Client: The target is Nucleotide modification associated domain-containing protein.

Target sequence: METYKGYTDKLADTLAKKNAAYGDAFGKSIEKYGYIAALVRMSDKWNRLNTLMIDSNGIDNLGESIQDTLLDLAGYCVLTMAELDNEDKH

Starting binder: SLTIAERTQRFQNLIGGLAELLADTGDPLFDEAERFFAAVDAGRASDAEQRDFIRDYRRRFGRRHPDFASLFDLV

The two are predicted to dock like this:
């Protein structure tokens, strides 16, 4: 139970920091190009995971790289859900 | 049963998302696509020209960016 909360708190903190630093570029991309833009971003992270999990030869800090990539993918999932709540604007 | 106009719009949206993701590569394929979309918007591309462009671009893009080739199955 507490283990799951630790990861979701980290995700929330990361998203808040990125929004403060960069704004909602992901949501704006969806507004401009539709939800296919979300799939483009998720596919990028999915492809990175395939490389890290299947072909990790010569990759330093593999465990950290996998977790960072998973966190990015989860972040896109959360941001897509937030954009779905705003879909009546487009 | 998509019309060519609907397919071209989906294709344009996909390329837009890819251009944002791959902006720092400077790949000239994105400039080529933008010129083509301008021609479509101006009414200077027939249905056949749109079908041919999408087919040929997909192959060239997939060779240069194989990790993203399957996204063209969405359009």
């Amino acid at each position: 139970m507490e283990t799951y909360k630790g990861y979701t708190d980290k995700l929330a903190d990361t998203l808040a920091k990125k929004n403060a630093a960069y704004g909602d570029a992901f949501g704006k991309s969806i507004e401009k190009y539709g939800y296919i833009a979300a799939l483009v971003r998720m596919s990028d992270k999915w492809n990175r995971l395939n490389t890290l999990m299947i072909d990790s030869n010569g990759i330093d800090n593999l465990g950290e790289s996998i977790q960072d990539t998973l966190l990015d993918l989860a972040g896109y999932c959360v941001l897509t859900m937030a954009e779905l709540d705003n879909e009546d604007k487009h | 049963s998509l019309t060519i106009a609907e397919r071209t719009q989906r294709f344009q949206n996909l390329i837009g998302g890819l251009a944002e993701l791959l902006a720092d590569t400077g790949d000239p394929l994105f400039d080529e696509a933008e010129r083509f979309f301008a021609a479509v918007d101006a009414g200077r591309a027939s249905d056949a020209e749109q079908r041919d462009f999408i087919r040929d671009y997909r192959r060239r893009f997939g060779r240069r960016h194989p990790d993203f080739a399957s996204l063209f199955d969405l359009v």

Consultant: Every structure and binding effect here is predicted, and none is measured.

Client: Binder L14 and L74 touch target I36, L21 meets target V40, R41 and D44, and F68 also meets D44. Would L14M+L21M+F68L+L74K strengthen the grip?

Consultant: No, the predicted grip is far weaker, with no reliable bound arrangement. Lysine's charge may suit target I36 poorly, but any of the mutations could contribute.

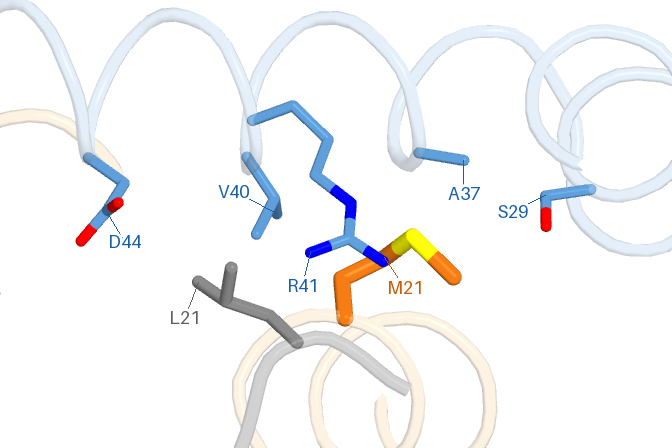
L21M near target S29, A37, V40, R41 and D44, with the old side chain gray, the new orange and target residues blue. Each close-up shows one of several predicted models, with close polar atoms joined by dashes; some don't hold up in repeat predictions, and the text doesn't count them.

Client: Binder G17 only grazes target Y33 and V40. Tell me what G17A does to affinity.

Consultant: It raises predicted affinity and becomes the parent, the design later steps build on. A17 nestles against target Y33, A37 and V40, while binder E20 gains a hydrogen bond to Y33. The methyl probably fills a small gap and steadies the first helix.

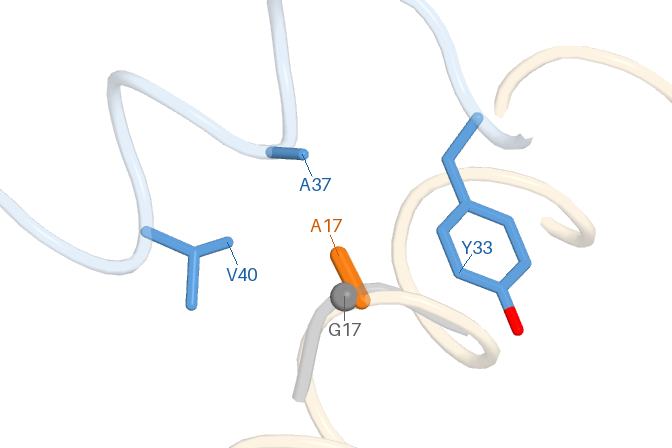
G17A beside target Y33, A37 and V40.

Client: Binder N13 rests on target Y33 and hydrogen-bonds to its backbone. Is N13W an upgrade over the parent?

Consultant: No, it's a predicted downgrade. Tryptophan still touches Y33 but loses the hydrogen bond, and its ring apparently doesn't compensate.

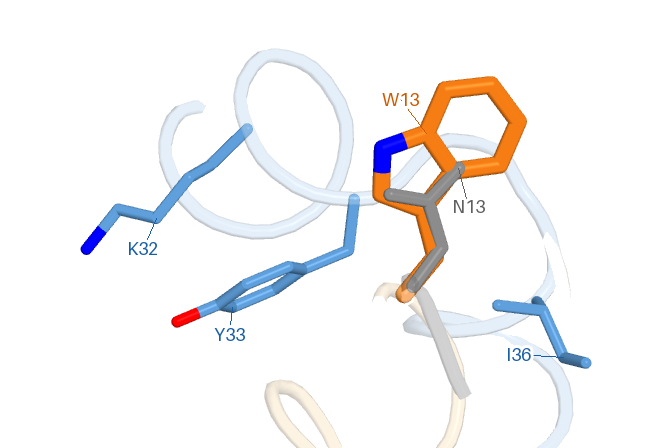
N13W beside target K32, Y33 and I36.

Client: Binder A19, A38 and G62 sit in separate helices and H65 in a loop, none in steady contact with the target. What's A19S+A38R+G62T+H65W likely to do to binding?

Consultant: Likely enhance it, so these join G17A in the parent. The new residues make no lasting target contact either, leaving the predicted gain unexplained.

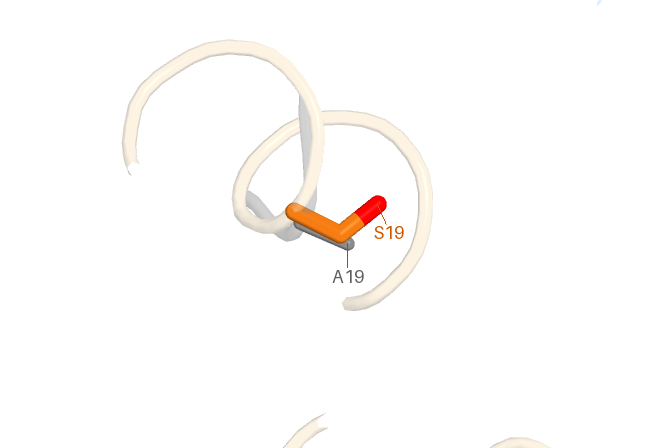
A19S, with no target residue close enough to show.

Client: Binder N13 touches target Y33 and G16 grazes it, L21 lies across target V40, R41 and D44, and loop residue D67 holds target N47. Should N13V+G16F+L21W+D67H bind worse than the parent?

Consultant: Yes, far worse in the prediction. W21 adds a hydrogen bond to target D44, and binder E20 forms salt bridges with target K32 and R41. However, binder A17 loses V40 and L74 loses I36, suggesting that added bulk disturbs the hydrophobic fit.

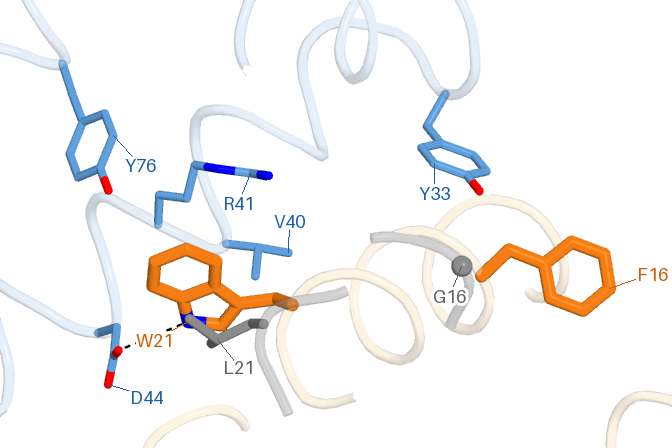
L21W and G16F near target Y33, V40, R41 and D44.

Client: Binder A17 contacts target Y33, A37 and V40, L18 contacts V40, E20 hydrogen-bonds to target S29, and L74 touches I36. Would A17P+L18Y+E20V+L74V strengthen the grip?

Consultant: No, it greatly weakens the predicted grip, and no dependable complex emerges. Proline may distort the first helix, though its effect isn't isolated.

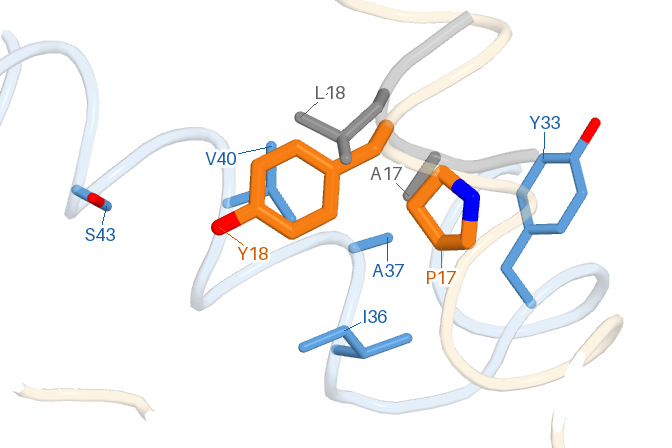
A17P and L18Y near target Y33, I36, A37 and V40.

Client: Binder N13 and E20 lean on target Y33, F68 on D44, and L74 on I36. What does N13D+E20K+F68L+L74D do to affinity?

Consultant: It lowers predicted affinity sharply, leaving the binder's placement uncertain. One plausible cost is putting charged aspartate beside the target's nonpolar I36.

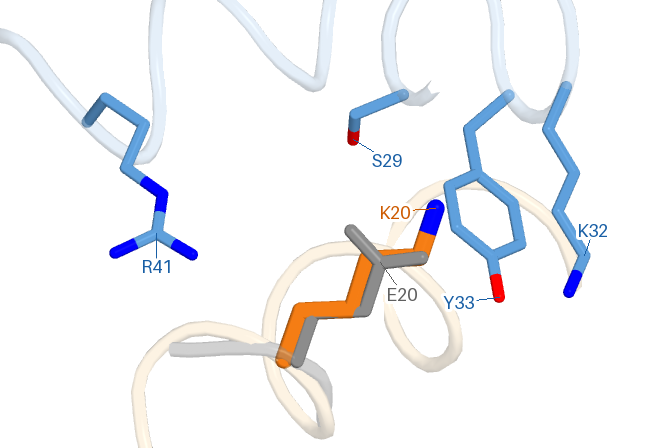
E20K overlaid on the earlier design's pose, near target S29, K32, Y33 and R41.

Client: Binder L14, in the first helix, touches target I36. Is L14W an upgrade?

Consultant: No, it's a large predicted downgrade. W14 keeps I36, and binder A17 and F68 gain target I36 and S43, respectively. But binder L21 loses R41, L71 loses S43, and D67 loses its backbone hydrogen bond to N47. The large ring may shift the whole interface.

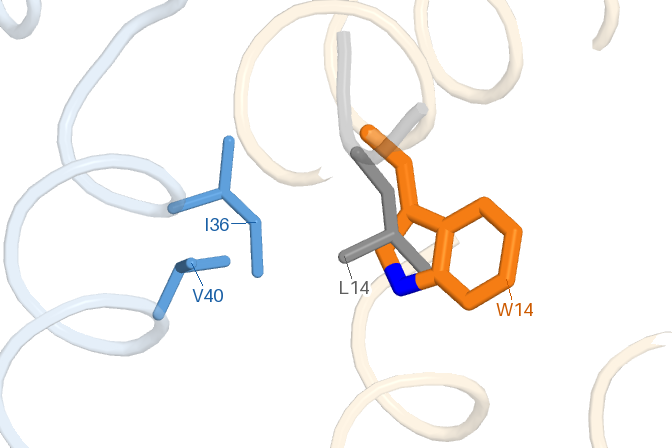
L14W beside target I36 and V40.

Client: Binder L14 meets target I36, E20 meets S29 and Y33, and L21 and F68 share D44. What's L14A+E20L+L21A+F68E likely to do to binding?

Consultant: Likely diminish it greatly, with no convincing complex predicted. The alanines remove hydrophobic surface, and glutamate could repel target D44.

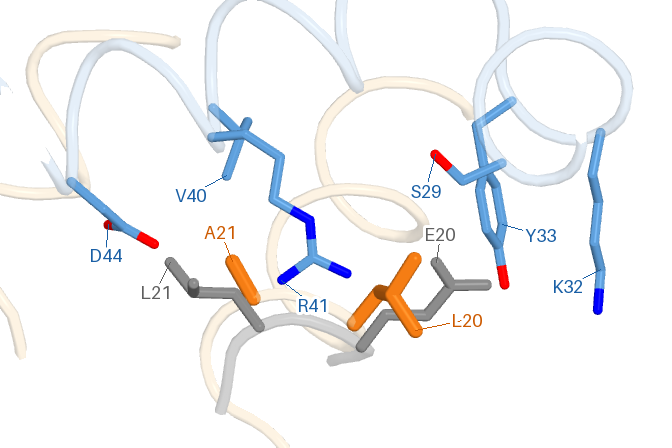
E20L and L21A near target S29, Y33, V40, R41 and D44.

Client: Binder N13 touches target Y33, L18 touches V40, F68 touches D44, and L71 spans target L39, V40 and S43. Should N13Y+L18R+F68V+L71I bind worse than the parent?

Consultant: Yes, predicted binding is far worse, and the new contacts are uncertain. Burying arginine's charge against target V40 may be part of the trouble.

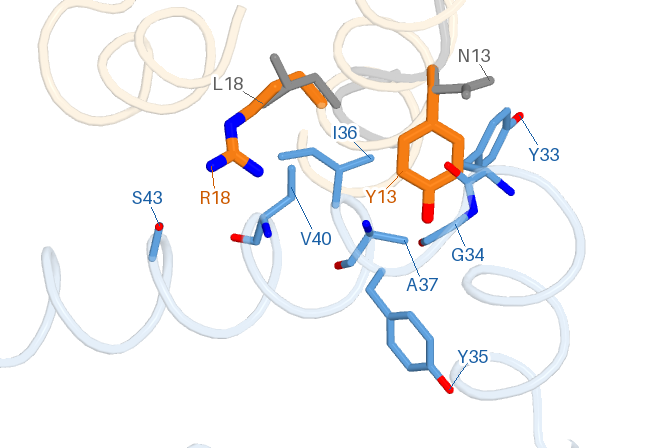
N13Y and L18R overlaid on the earlier design's pose, near target Y33, I36, V40 and S43.

Client: Binder L71 reaches target L39, V40 and S43 from the fourth helix. Would L71M alone strengthen the grip?

Consultant: No, it weakens the modelled grip. Methionine keeps L39 and V40 but trades S43 for I36. Branched leucine may fit this patch better than a flexible chain.

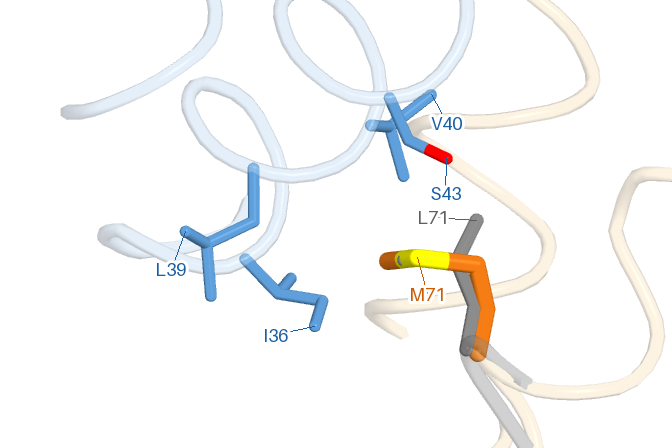
L71M beside target I36, L39, V40 and S43.

Client: Binder N13 lies against target Y33. Tell me what N13F does to affinity.

Consultant: It lowers predicted affinity greatly, with no trustworthy placement. Together with N13W, this suggests the position accommodates large aromatics poorly, despite the neighboring tyrosine.

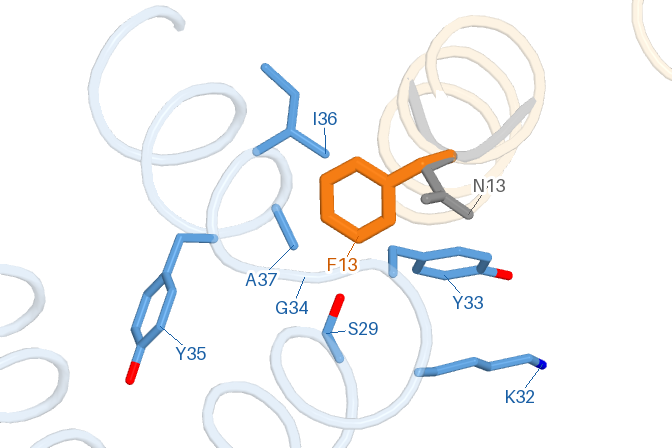
N13F overlaid on the earlier design's pose, near target K32, Y33, G34 and I36.

Client: Binder E20 hydrogen-bonds to target S29, L21 and L71 share V40, and L74 covers I36. Is E20R+L21H+L71F+L74M an upgrade?

Consultant: No, it's a steep predicted downgrade without a clear binding mode. Reversing a charge while reshaping several leucine contacts may spoil the fit, but the effects can't be separated.

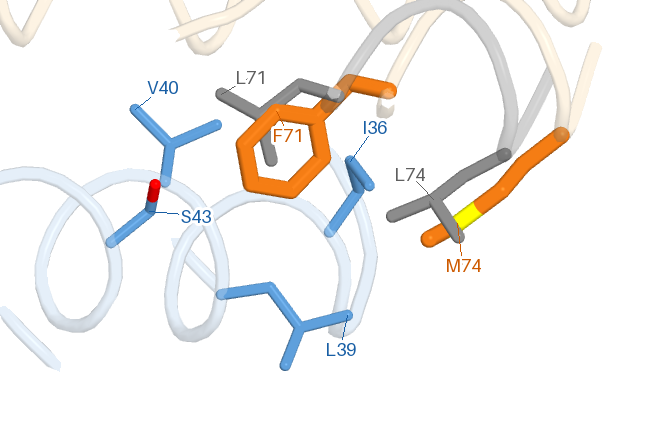
L71F and L74M near target I36, L39, V40 and S43.

Client: Binder N13, A17 and, faintly, G16 touch target Y33, while L74 meets I36. What's N13D+G16A+A17Y+L74F likely to do to binding?

Consultant: Likely diminish it severely, and the predicted arrangement is unreliable. Tyrosine is probably too large for the space A17 occupies, though the other mutations may matter too.

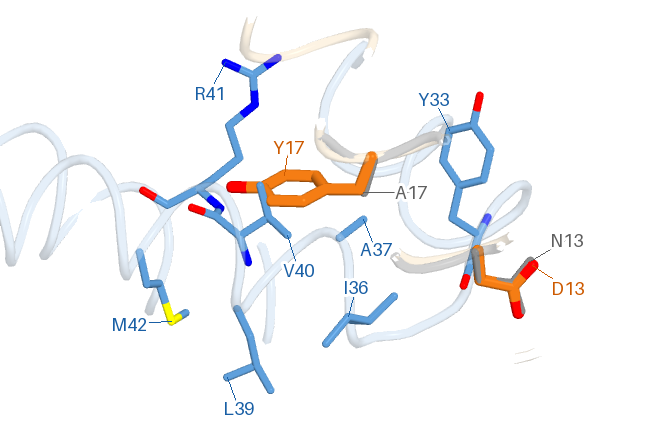
A17Y and N13D overlaid on the earlier design's pose, near target Y33, I36, A37 and V40.

Client: Returning to binder L14 and its contact with target I36, should L14Y bind worse than the parent?

Consultant: Yes, it's expected to bind far worse. Tyrosine still touches I36, so the contacts don't explain the drop. As with tryptophan, a rigid ring may fit less well than leucine.

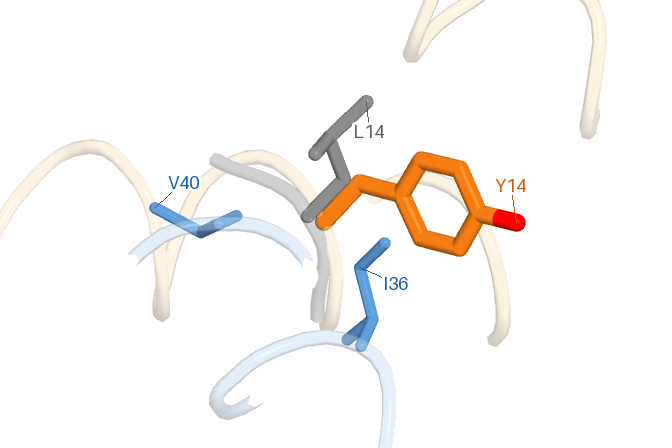
L14Y beside target I36 and V40.

Client: Binder A17 and E20 share target Y33, L21 reaches V40, R41 and D44, and L74 touches I36. Would A17Y+E20D+L21D+L74W strengthen the grip?

Consultant: No, the computed grip is much weaker, with no well-defined complex. Crowding at binder position 17 and repulsion between the new D21 and target D44 are both plausible.

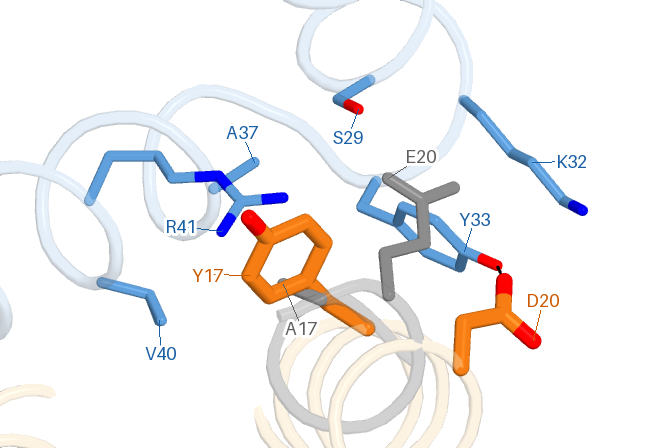
A17Y and E20D near target S29, Y33, A37 and V40.

Client: Binder A17 sits against target Y33, A37 and V40, L21 and F68 meet D44, and W65 has no steady target partner. What does A17G+L21Q+W65H+F68Y do to affinity?

Consultant: It lowers predicted affinity sharply. Q21 and Y68 hydrogen-bond to target D44, and binder E20 gains a salt bridge to R41. Yet G17 only brushes the target and Q21 loses R41, so the polar gains apparently can't replace close packing.

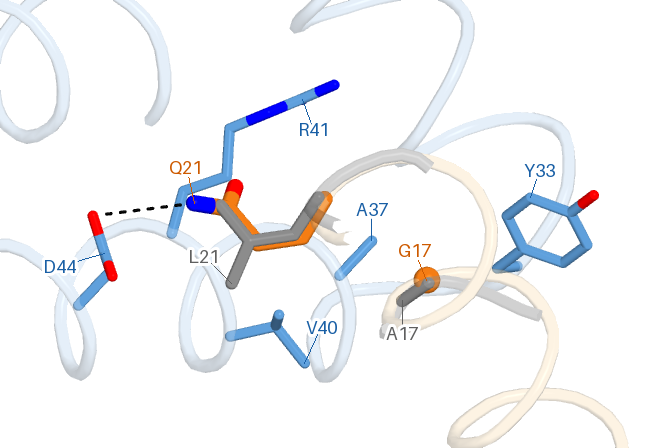
L21Q and A17G near target Y33, A37, V40, R41 and D44.

Client: Binder A17 and L18 touch target V40, E20 bonds to S29, and L74 meets I36. Is A17S+L18V+E20A+L74Y an upgrade?

Consultant: No, it's a major predicted downgrade, with the placement unresolved. Alanine can't make E20's hydrogen bond, and serine brings polarity into a largely nonpolar spot. Either might contribute.

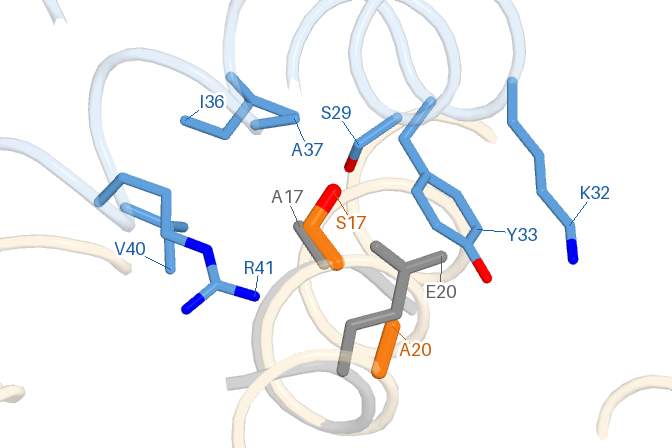
A17S and E20A overlaid on the earlier design's pose, near target S29, Y33, A37 and V40.

Client: Binder G16 just skims target Y33. Should G16L bind worse than the parent?

Consultant: Yes, far worse by prediction. L16 now rests on Y33, while binder E20 gains a salt bridge to target K32 and F68 reaches S43. But binder A17 loses Y33, suggesting that leucine displaces a more useful contact.

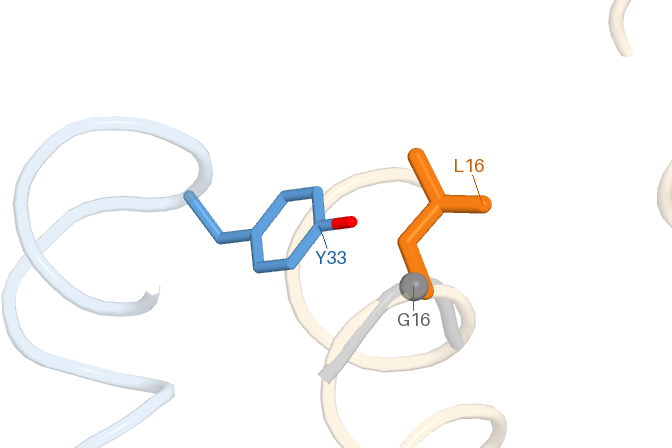
G16L beside target Y33.

Client: Which design comes out best overall?

Consultant: The parent carrying G17A+A19S+A38R+G62T+H65W, which has a confidently modelled interface and is predicted to bind far better than the start.

Final binder: SLTIAERTQRFQNLIGALSELLADTGDPLFDEAERFFRAVDAGRASDAEQRDFIRDYRRRFTRRWPDFASLFDLV

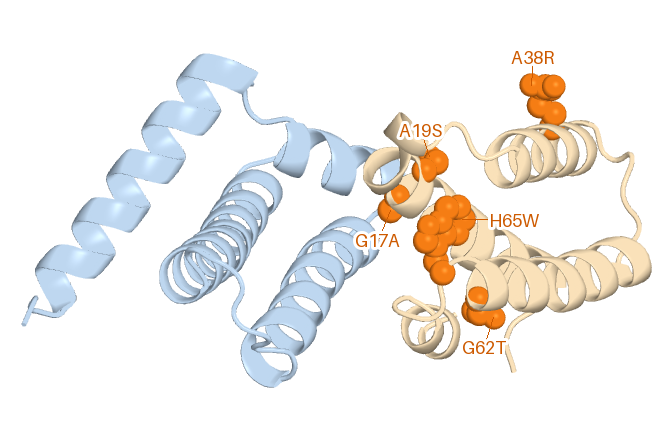
The final complex, with the target pale blue, the binder pale orange and side chains that differ from the start as orange spheres.

Client: So what does this target want from a binder?

Consultant: The predictions favor a close, mostly hydrophobic fit over target Y33, I36, A37 and V40. Binder position 17 does better with alanine than glycine. Around it, the favored design keeps leucines at 14 and 74 against target I36, and at 18, 21 and 71 against V40. At the edges, binder N13 and E20 meet target Y33, E20 hydrogen-bonds to S29, F68 rests on D44, and D67's backbone bonds to N47.

Single mutations argue against large aromatics at binder positions 13 and 14, leucine at 16 and methionine at 71. The case for keeping 18, 20, 21, 67, 68 and 74 is less certain, because they change only in combinations. Overall, the predictions favor keeping charge off the hydrophobic patch and avoiding extra bulk or polar bonds that come at the cost of the snug fit around A17.